# Designing a minibinder for a Chloroflexota DUF4177 protein

The target is a DUF4177 domain-containing protein from Chloroflexota, and the sequence used here may be only one domain of it.

Target sequence: MARQELELAKDLINEKQYDKARMLLMKVKEDPTAQKWLEKLDELSPVKVEKATTDERSDGDSSAWQYAALEVKRAYGIQYKVNGESKQDWKDQPIYYALNQLGRDGWEMISMESINEFSVYILKRPGAAAVKKIDVWDQ

The binder is a helical miniprotein of 73 residues.

Starting design: NERERERELERVARALMRLRRLRRQYRDDPDLVEIIKLVIEFIAREYGIDADLVLDENANYDELMAALRRAAQ

This is the structural model for those sequences.
Amino acid sequence: MARQELELAKDLINEKQYDKARMLLMKVKEDPTAQKWLEKLDELSPVKVEKATTDERSDGDSSAWQYAALEVKRAYGIQYKVNGESKQDWKDQPIYYALNQLGRDGWEMISMESINEFSVYILKRPGAAAVKKIDVWDQ
Amino acid sequence: NERERERELERVARALMRLRRLRRQYRDDPDLVEIIKLVIEFIAREYGIDADLVLDENANYDELMAALRRAAQ
């Protein structure tokens, strides 16, 4: 029964507490009225979950960078690895394709070494430390 | 051919020296130090030399070149 949640969400919307209203409506998202209100909230106040800020940290957070290595090897086509993991989807694509894909995920190149048929890029982005460190580096 | 191979080894040695300097520059960031170490190890493996020559800073440029020449034979 979703009446209580709907009434509270209505009050929250009237008070312009859209984030709280959205969370409450998600609890009863199977209700048709809740779905309609969630749709309207998305128009009025789009969800910002995917908009993480980049490089706008206080002085105390400068050490919270994430790092990656992009390895490029030109043997039997062009092969890419990110942190030791093969990127089969990028096989034979030009380097700007791979760099643009990483750039869309927030990666910025800080160093590059190009040695004949292979190249290595070191990249950084702001964020929480140690994403997927365990499964990549133990190999 | 022989001159071109020598220039390739020179590029490798200079890249390793730059990576060593970069690793030292960021020594207070253990995650970045580990990534640079991995890059150094990858390059050393591709050219058949001991990565510890770079990581332990035991070899200067000329010693790296000597190791690279030996591995290329």

The target site consists mostly of β-strands, taking in Trp65, Tyr67 to Ala69, Glu71 to Lys73, and much of the stretch from Ile110 to Ile122, along with the loop residues Asn83 and Asn116. The starting design has no reliably predicted placement on the target. All structures and outcomes here are computed, and none has been confirmed by experiment. Changes are always in the binder, and each trial is made from and compared with the best design so far.

Trial 1. Glu46Val ranks worse than the starting design. It replaces an acid in helix 2 with a branched hydrocarbon, but neither version docks convincingly, so contacts cannot explain the drop.

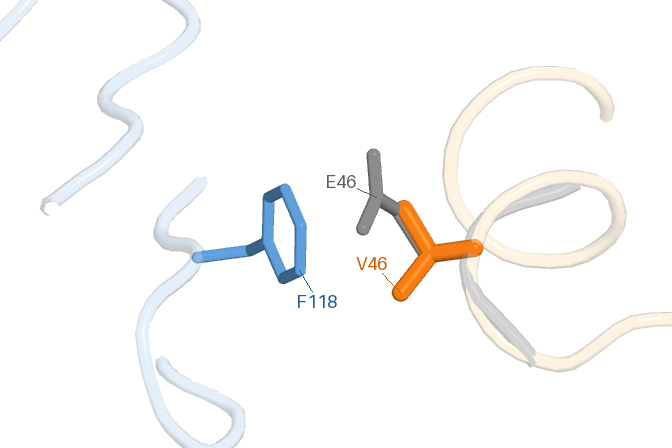
Glu46Val near target Phe118, with the old binder overlaid on the new pose; in the close-ups the old side chain is gray, the new one orange and target residues blue. The close-ups each come from a single predicted structure, whose polar contacts are dashed; some don't hold up in repeat predictions, and the text doesn't count them.

Trial 2. Val39Trp also underperforms in silico. A bulky indole in helix 2 leaves the binding mode unresolved, and the starting design stays in place.

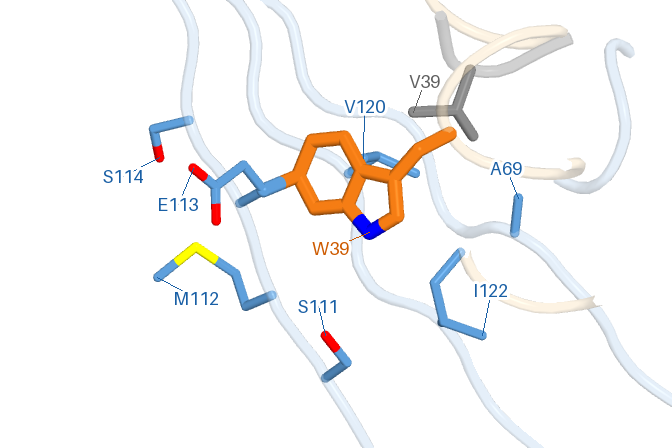
Val39Trp with target Ala69, Ser111 to Ser114, Val120 and Ile122.

Trial 3. Leu22Tyr/Leu38Arg gives a poorer predicted binder. An aromatic ring enters helix 1 and a positive charge enters helix 2. The placement remains uncertain, and the two effects cannot be separated.

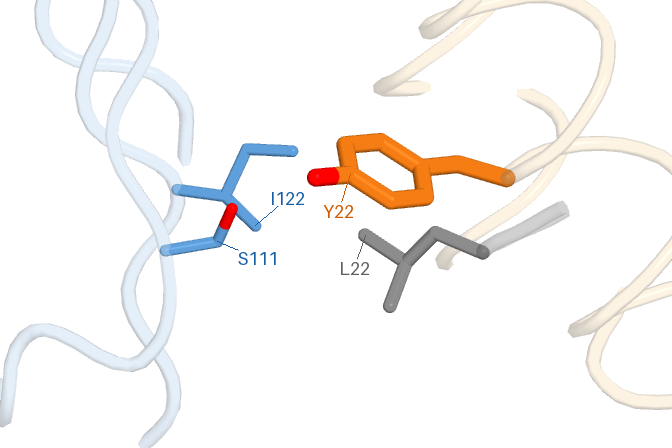
Leu22Tyr beside target Ser111 and Ile122.

Trial 4. Leu22Met ranks better and is carried forward. The binder now takes up a defined position, with Met22 in helix 1 resting against target Ser111 and Ile122. Methionine is hydrophobic like leucine but unbranched and more flexible, which may let it settle onto these strands.

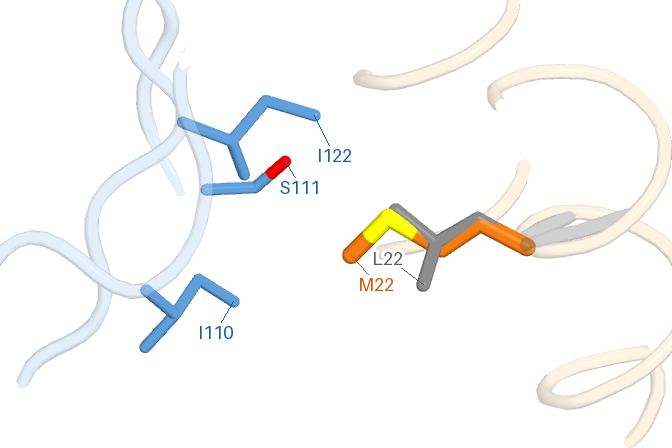
Leu22Met with target Ile110, Ser111 and Ile122, the old binder overlaid on the new pose.

Trial 5. Val39Ala outperforms the best design so far in silico and is kept. Valine touches target Val120 and Ile122, whereas alanine reaches only Val120. Elsewhere, binder Arg18 gains contact with target Glu113, and binder Phe42 and Tyr47 with target Phe118. A smaller side chain probably lets helix 2 sit closer to the sheet, which would also fit the result with tryptophan.

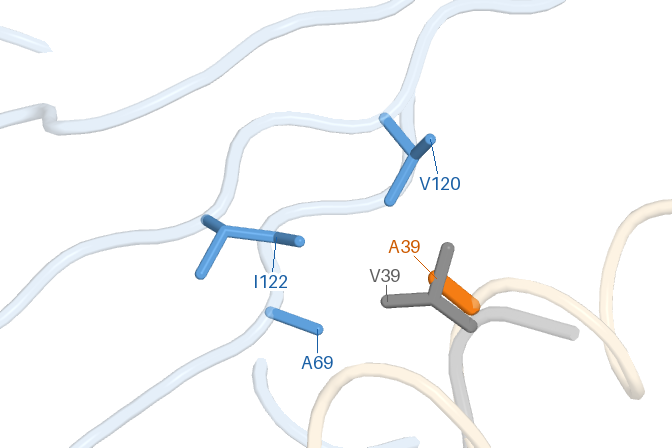
Val39Ala facing target Ala69, Val120 and Ile122.

Trial 6. With Arg11Pro, the design ranks worse. The arginine in helix 1 hydrogen-bonds to target Asn116, while proline only grazes target Ile115. Binder Glu8 also loses contact with Asn116. The missing bond and proline's tendency to distort a helix are both plausible causes.

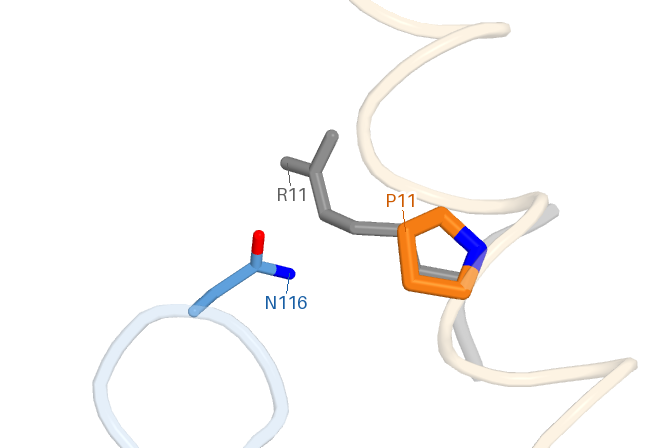
Arg11Pro next to target Asn116.

Trial 7. Glu8Ser/Met22Ser is a far poorer predicted binder. Beforehand, Glu8 lies against target Asn116 and Met22 against target Ser111 and Ile122. With both helix 1 side chains shortened, the binder has no dependable placement. Losing the hydrophobic reach of Met22 is a likely contributor, though it is not tested alone.

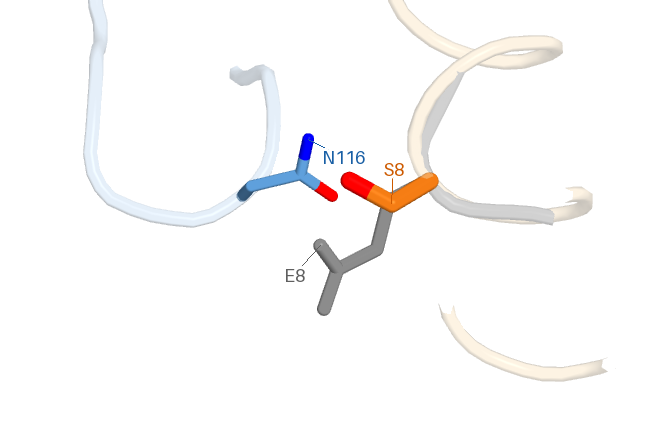
Glu8Ser near target Asn116, with the variant overlaid on the earlier design's pose.

Trial 8. Leu32Ile ranks far worse. Leu32, early in helix 2, leans on target Tyr67, and with isoleucine the docking becomes uncertain. The side chains are isomers, so shape seems to matter: branching next to the backbone may fit the ring, or the helix, less well.

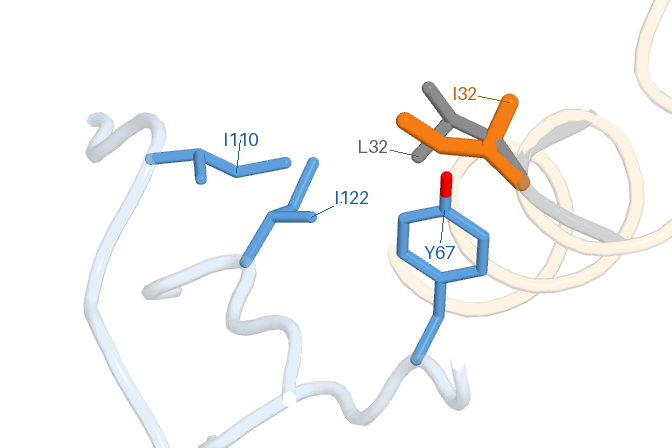
Leu32Ile with target Tyr67, Ile110 and Ile122, the variant overlaid on the earlier design's pose.

Trial 9. Val12Leu/Met22Arg underperforms in silico by a wide margin. Val12 in helix 1 only brushes target Ile115, and Met22 covers target Ser111 and Ile122. The variant has no clear binding mode. A charge against Ile122 could be costly, as could extra bulk at position 12.

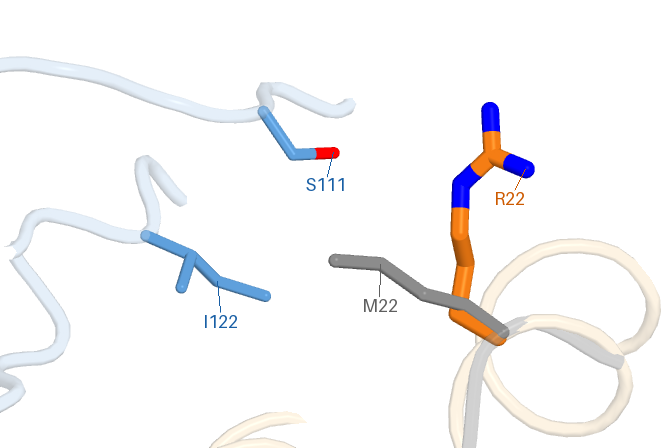
Met22Arg by target Ser111 and Ile122, with the variant overlaid on the earlier design's pose.

Trial 10. Met22Trp/Ala39Arg makes a much poorer predicted binder. Large side chains replace the methionine on target Ser111 and Ile122 and the alanine on target Val120, and the defined pose disappears. Crowding is a reasonable inference, at either position or both.

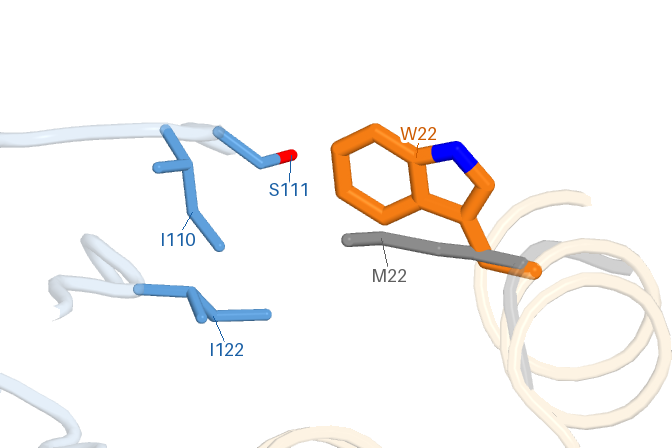
Met22Trp with target Ile110, Ser111 and Ile122, the variant overlaid on the earlier design's pose.

Trial 11. Ile35Thr/Glu63Asp ranks far better, and both changes are carried forward. In helix 2, Ile35 contacts target Tyr67, Ala68, Ala69 and Ile122. Thr35 keeps these partners except Ile122. Position 63, in helix 4, has no persistent target contact in either form. The smaller, more polar threonine may fit the strand more comfortably, but neither change is isolated, and the contacts do not account for so large a gain.

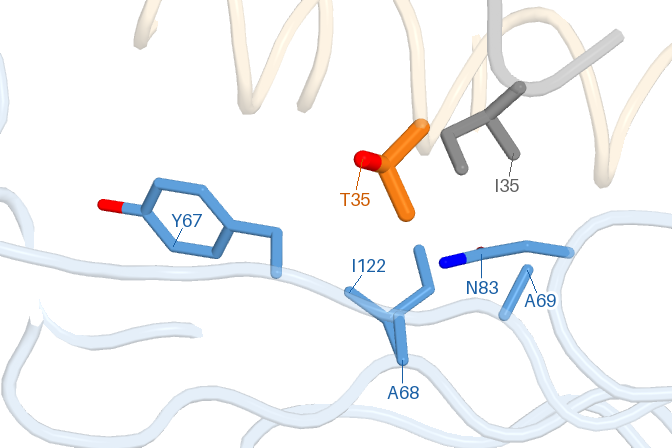
Ile35Thr with target Tyr67, Ala68, Ala69, Asn83 and Ile122.

Trial 12. Glu46Gln ranks about the same and is not adopted. Glutamate forms a salt bridge with target Lys73 and lies against target Phe118. Glutamine keeps the Phe118 contact and hydrogen-bonds to the lysine instead. A long polar side chain appears sufficient here, charged or not.

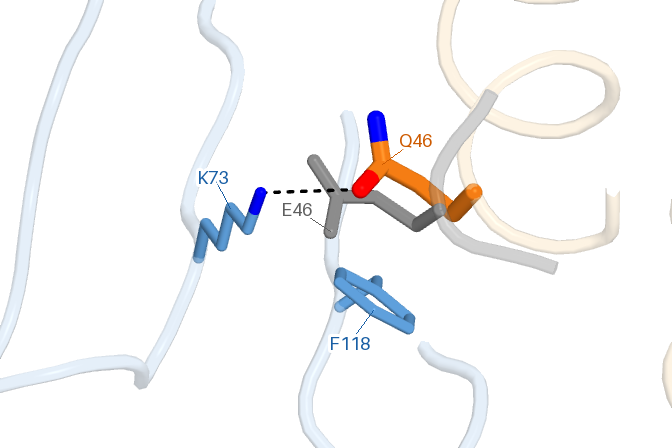
Glu46Gln with target Lys73 and Phe118.

Trial 13. For Leu19His/Ile36Met, the ranking is far worse. Leu19 in helix 1 sits against target Glu113, and Ile36 in helix 2 against target Ile122. The variant cannot be placed with confidence. A rigid polar ring or a longer chain might disturb this packing, but their effects are confounded.

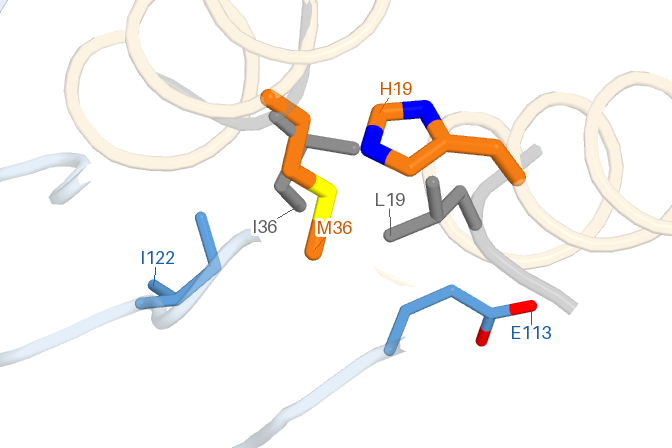
Leu19His/Ile36Met with target Glu113 and Ile122.

Trial 14. Tyr47Leu underperforms in silico. The tyrosine in helix 2 hydrogen-bonds to target Asn116 and touches target Phe118. Leucine keeps Phe118 and adds target Ile115, but cannot make the bond. Binder Glu8 also loses its hydrogen bond and packing with Asn116, along with a close approach to the like-charged target Glu117. Looser contact with this loop may contribute to the drop.

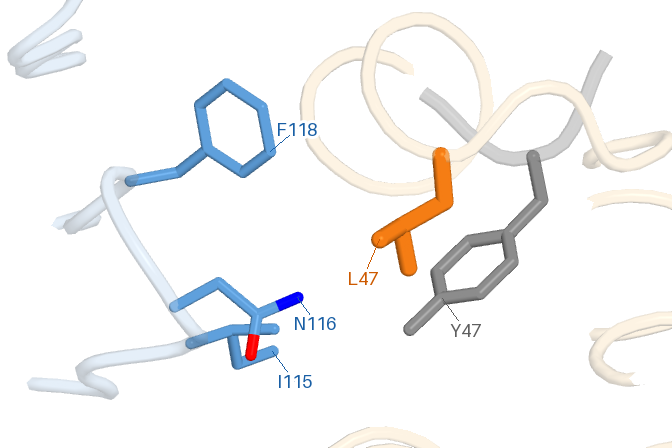
Tyr47Leu with target Ile115, Asn116 and Phe118.

Trial 15. Leu19Met/Tyr47Ile is likewise a poorer predicted binder. Met19 stays against target Glu113, as leucine does. Ile47 touches target Phe118 without bonding to Asn116, and binder Glu8 loses the same interactions as in trial 14. That resemblance points to position 47, without clearing Met19.

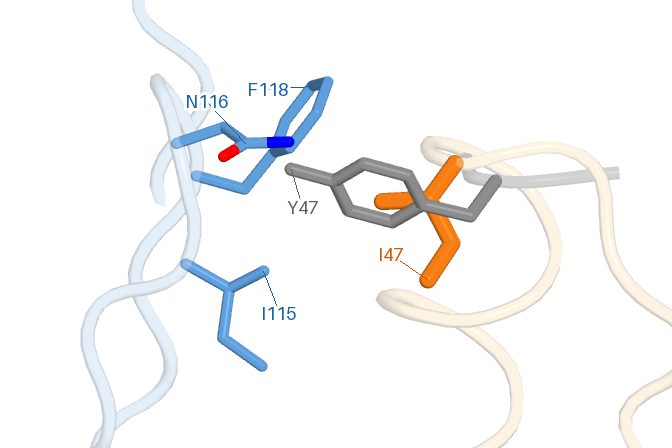
Tyr47Ile with target Ile115, Asn116 and Phe118.

Trial 16. Leu19Lys/Ile36Val ranks worse. Where leucine simply touches target Glu113, lysine adds a salt bridge to it, a hydrogen bond to target Ser111 and contact with target Ile122. Val36 stays on Ile122, which binder Ala39 now reaches too. However, binder Ala15 loses target Ile115 and binder Met22 loses target Ile110, while Glu8 moves away from target Glu117. The new polar bonds may not repay the lost hydrophobic contact and the cost of shielding a charge from water.

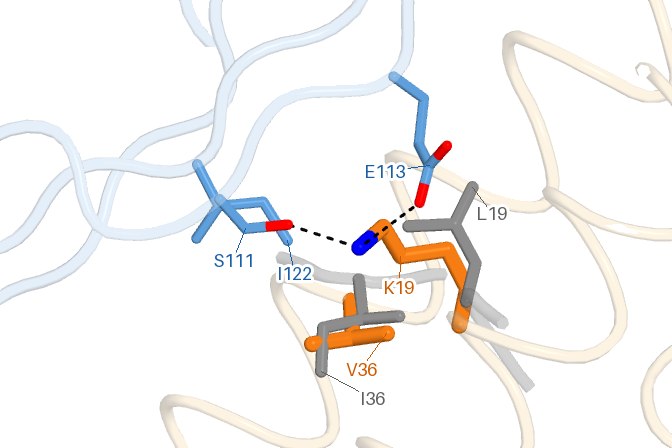
Leu19Lys/Ile36Val with target Ser111, Glu113 and Ile122.

Trial 17. Leu32Gln underperforms heavily in silico. An amide replaces the hydrocarbon on target Tyr67, and the binder's position becomes uncertain. Together with the isoleucine result, this suggests a need for both leucine's shape and its nonpolar character.

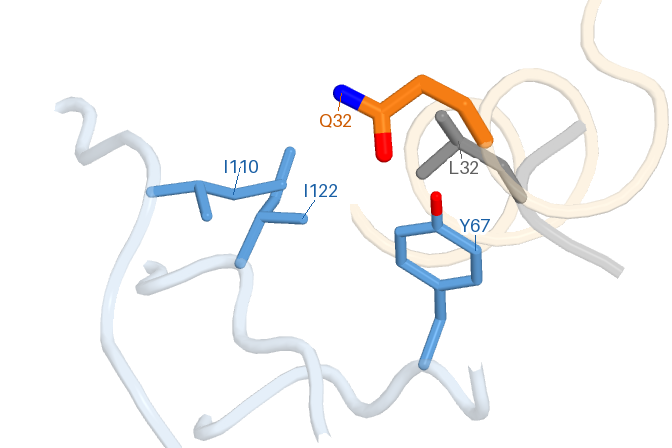
Leu32Gln with target Tyr67, Ile110 and Ile122.

Trial 18. Val12Ala/Tyr47Met is a better predicted binder, and both changes are kept. Ala12 retains valine's contact with target Ile115. Met47 stays on target Phe118 but gives up the hydrogen bond to Asn116. Binder Glu8 loses its own bond to Asn116 and its closeness to Glu117, though it still touches Asn116. Binder Ala39 gains target Ile122, and binder Ile43 gains Phe118. Those hydrogen bonds thus appear dispensable, and cannot by themselves explain trials 14 and 15. A smaller residue at 12, a flexible unbranched one at 47, or both may allow closer packing.

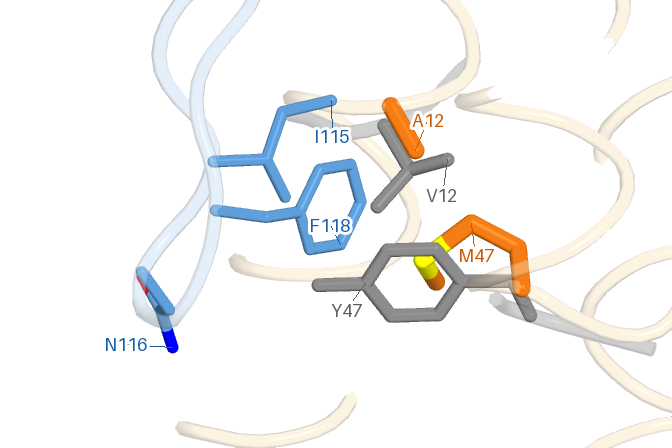
Val12Ala/Tyr47Met with target Ile115, Asn116 and Phe118.

Trial 19. Ile36Val leaves the ranking essentially unchanged and is not adopted. Both side chains contact target Ile122, although binder Ala39 loses touch with it in the variant. This tolerance suggests that Lys19 drives the drop in trial 16, though the background differs.

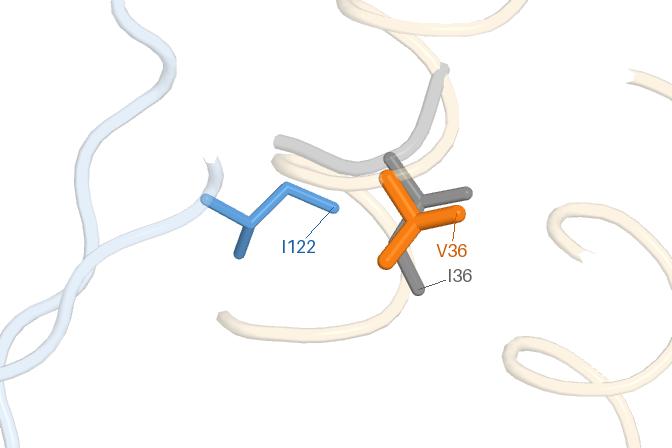
Ile36Val beside target Ile122.

The best design overall comes from trial 18 and carries Val12Ala/Leu22Met/Ile35Thr/Val39Ala/Tyr47Met/Glu63Asp. It ranks far better than the starting design, and its interface is predicted with confidence.

Final design: NERERERELERAARALMRLRRMRRQYRDDPDLVETIKLAIEFIAREMGIDADLVLDENANYDDLMAALRRAAQ

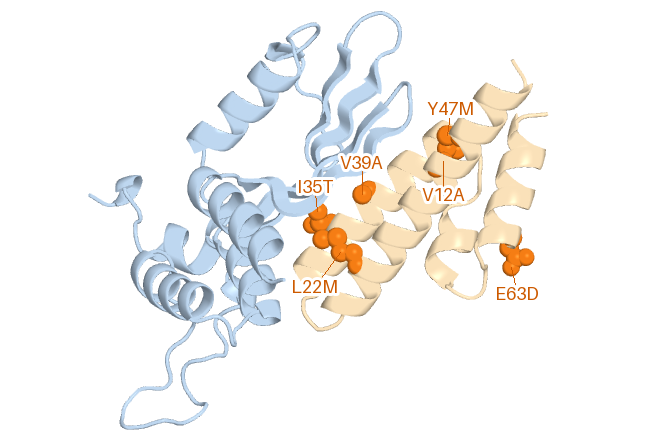
The final complex, with the target pale blue, the binder pale orange and side chains that differ from the start shown as orange spheres.

The predictions favor two helices lying closely across the target's strands. They prefer leucine at binder position 32 against target Tyr67, and flexible methionine at 22 over target Ile110, Ser111 and Ile122. Position 39 does best with alanine against target Val120, while 36 accepts isoleucine or valine against Ile122. Binder Phe42, Ile43 and Met47 gather around target Phe118, and Leu19 is the best residue tried against target Glu113. Thr35, on target Tyr67 to Ala69, and Ala12, on target Ile115, are favored too, but like Met47 they are tested only in paired changes.

Polar contacts complete the modelled interface: binder Arg11 with target Asn116, Arg18 with Glu113, Asp29 with Tyr67, Arg45 with Glu71, and Glu46 with Lys73, where glutamine serves about equally well. The predictions argue against bulk at 39, isoleucine or glutamine at 32, proline at 11 and leucine at 47. Less directly, they discourage aromatic, charged or very small residues at 22, and trading hydrophobic packing for extra polar bonds at 19.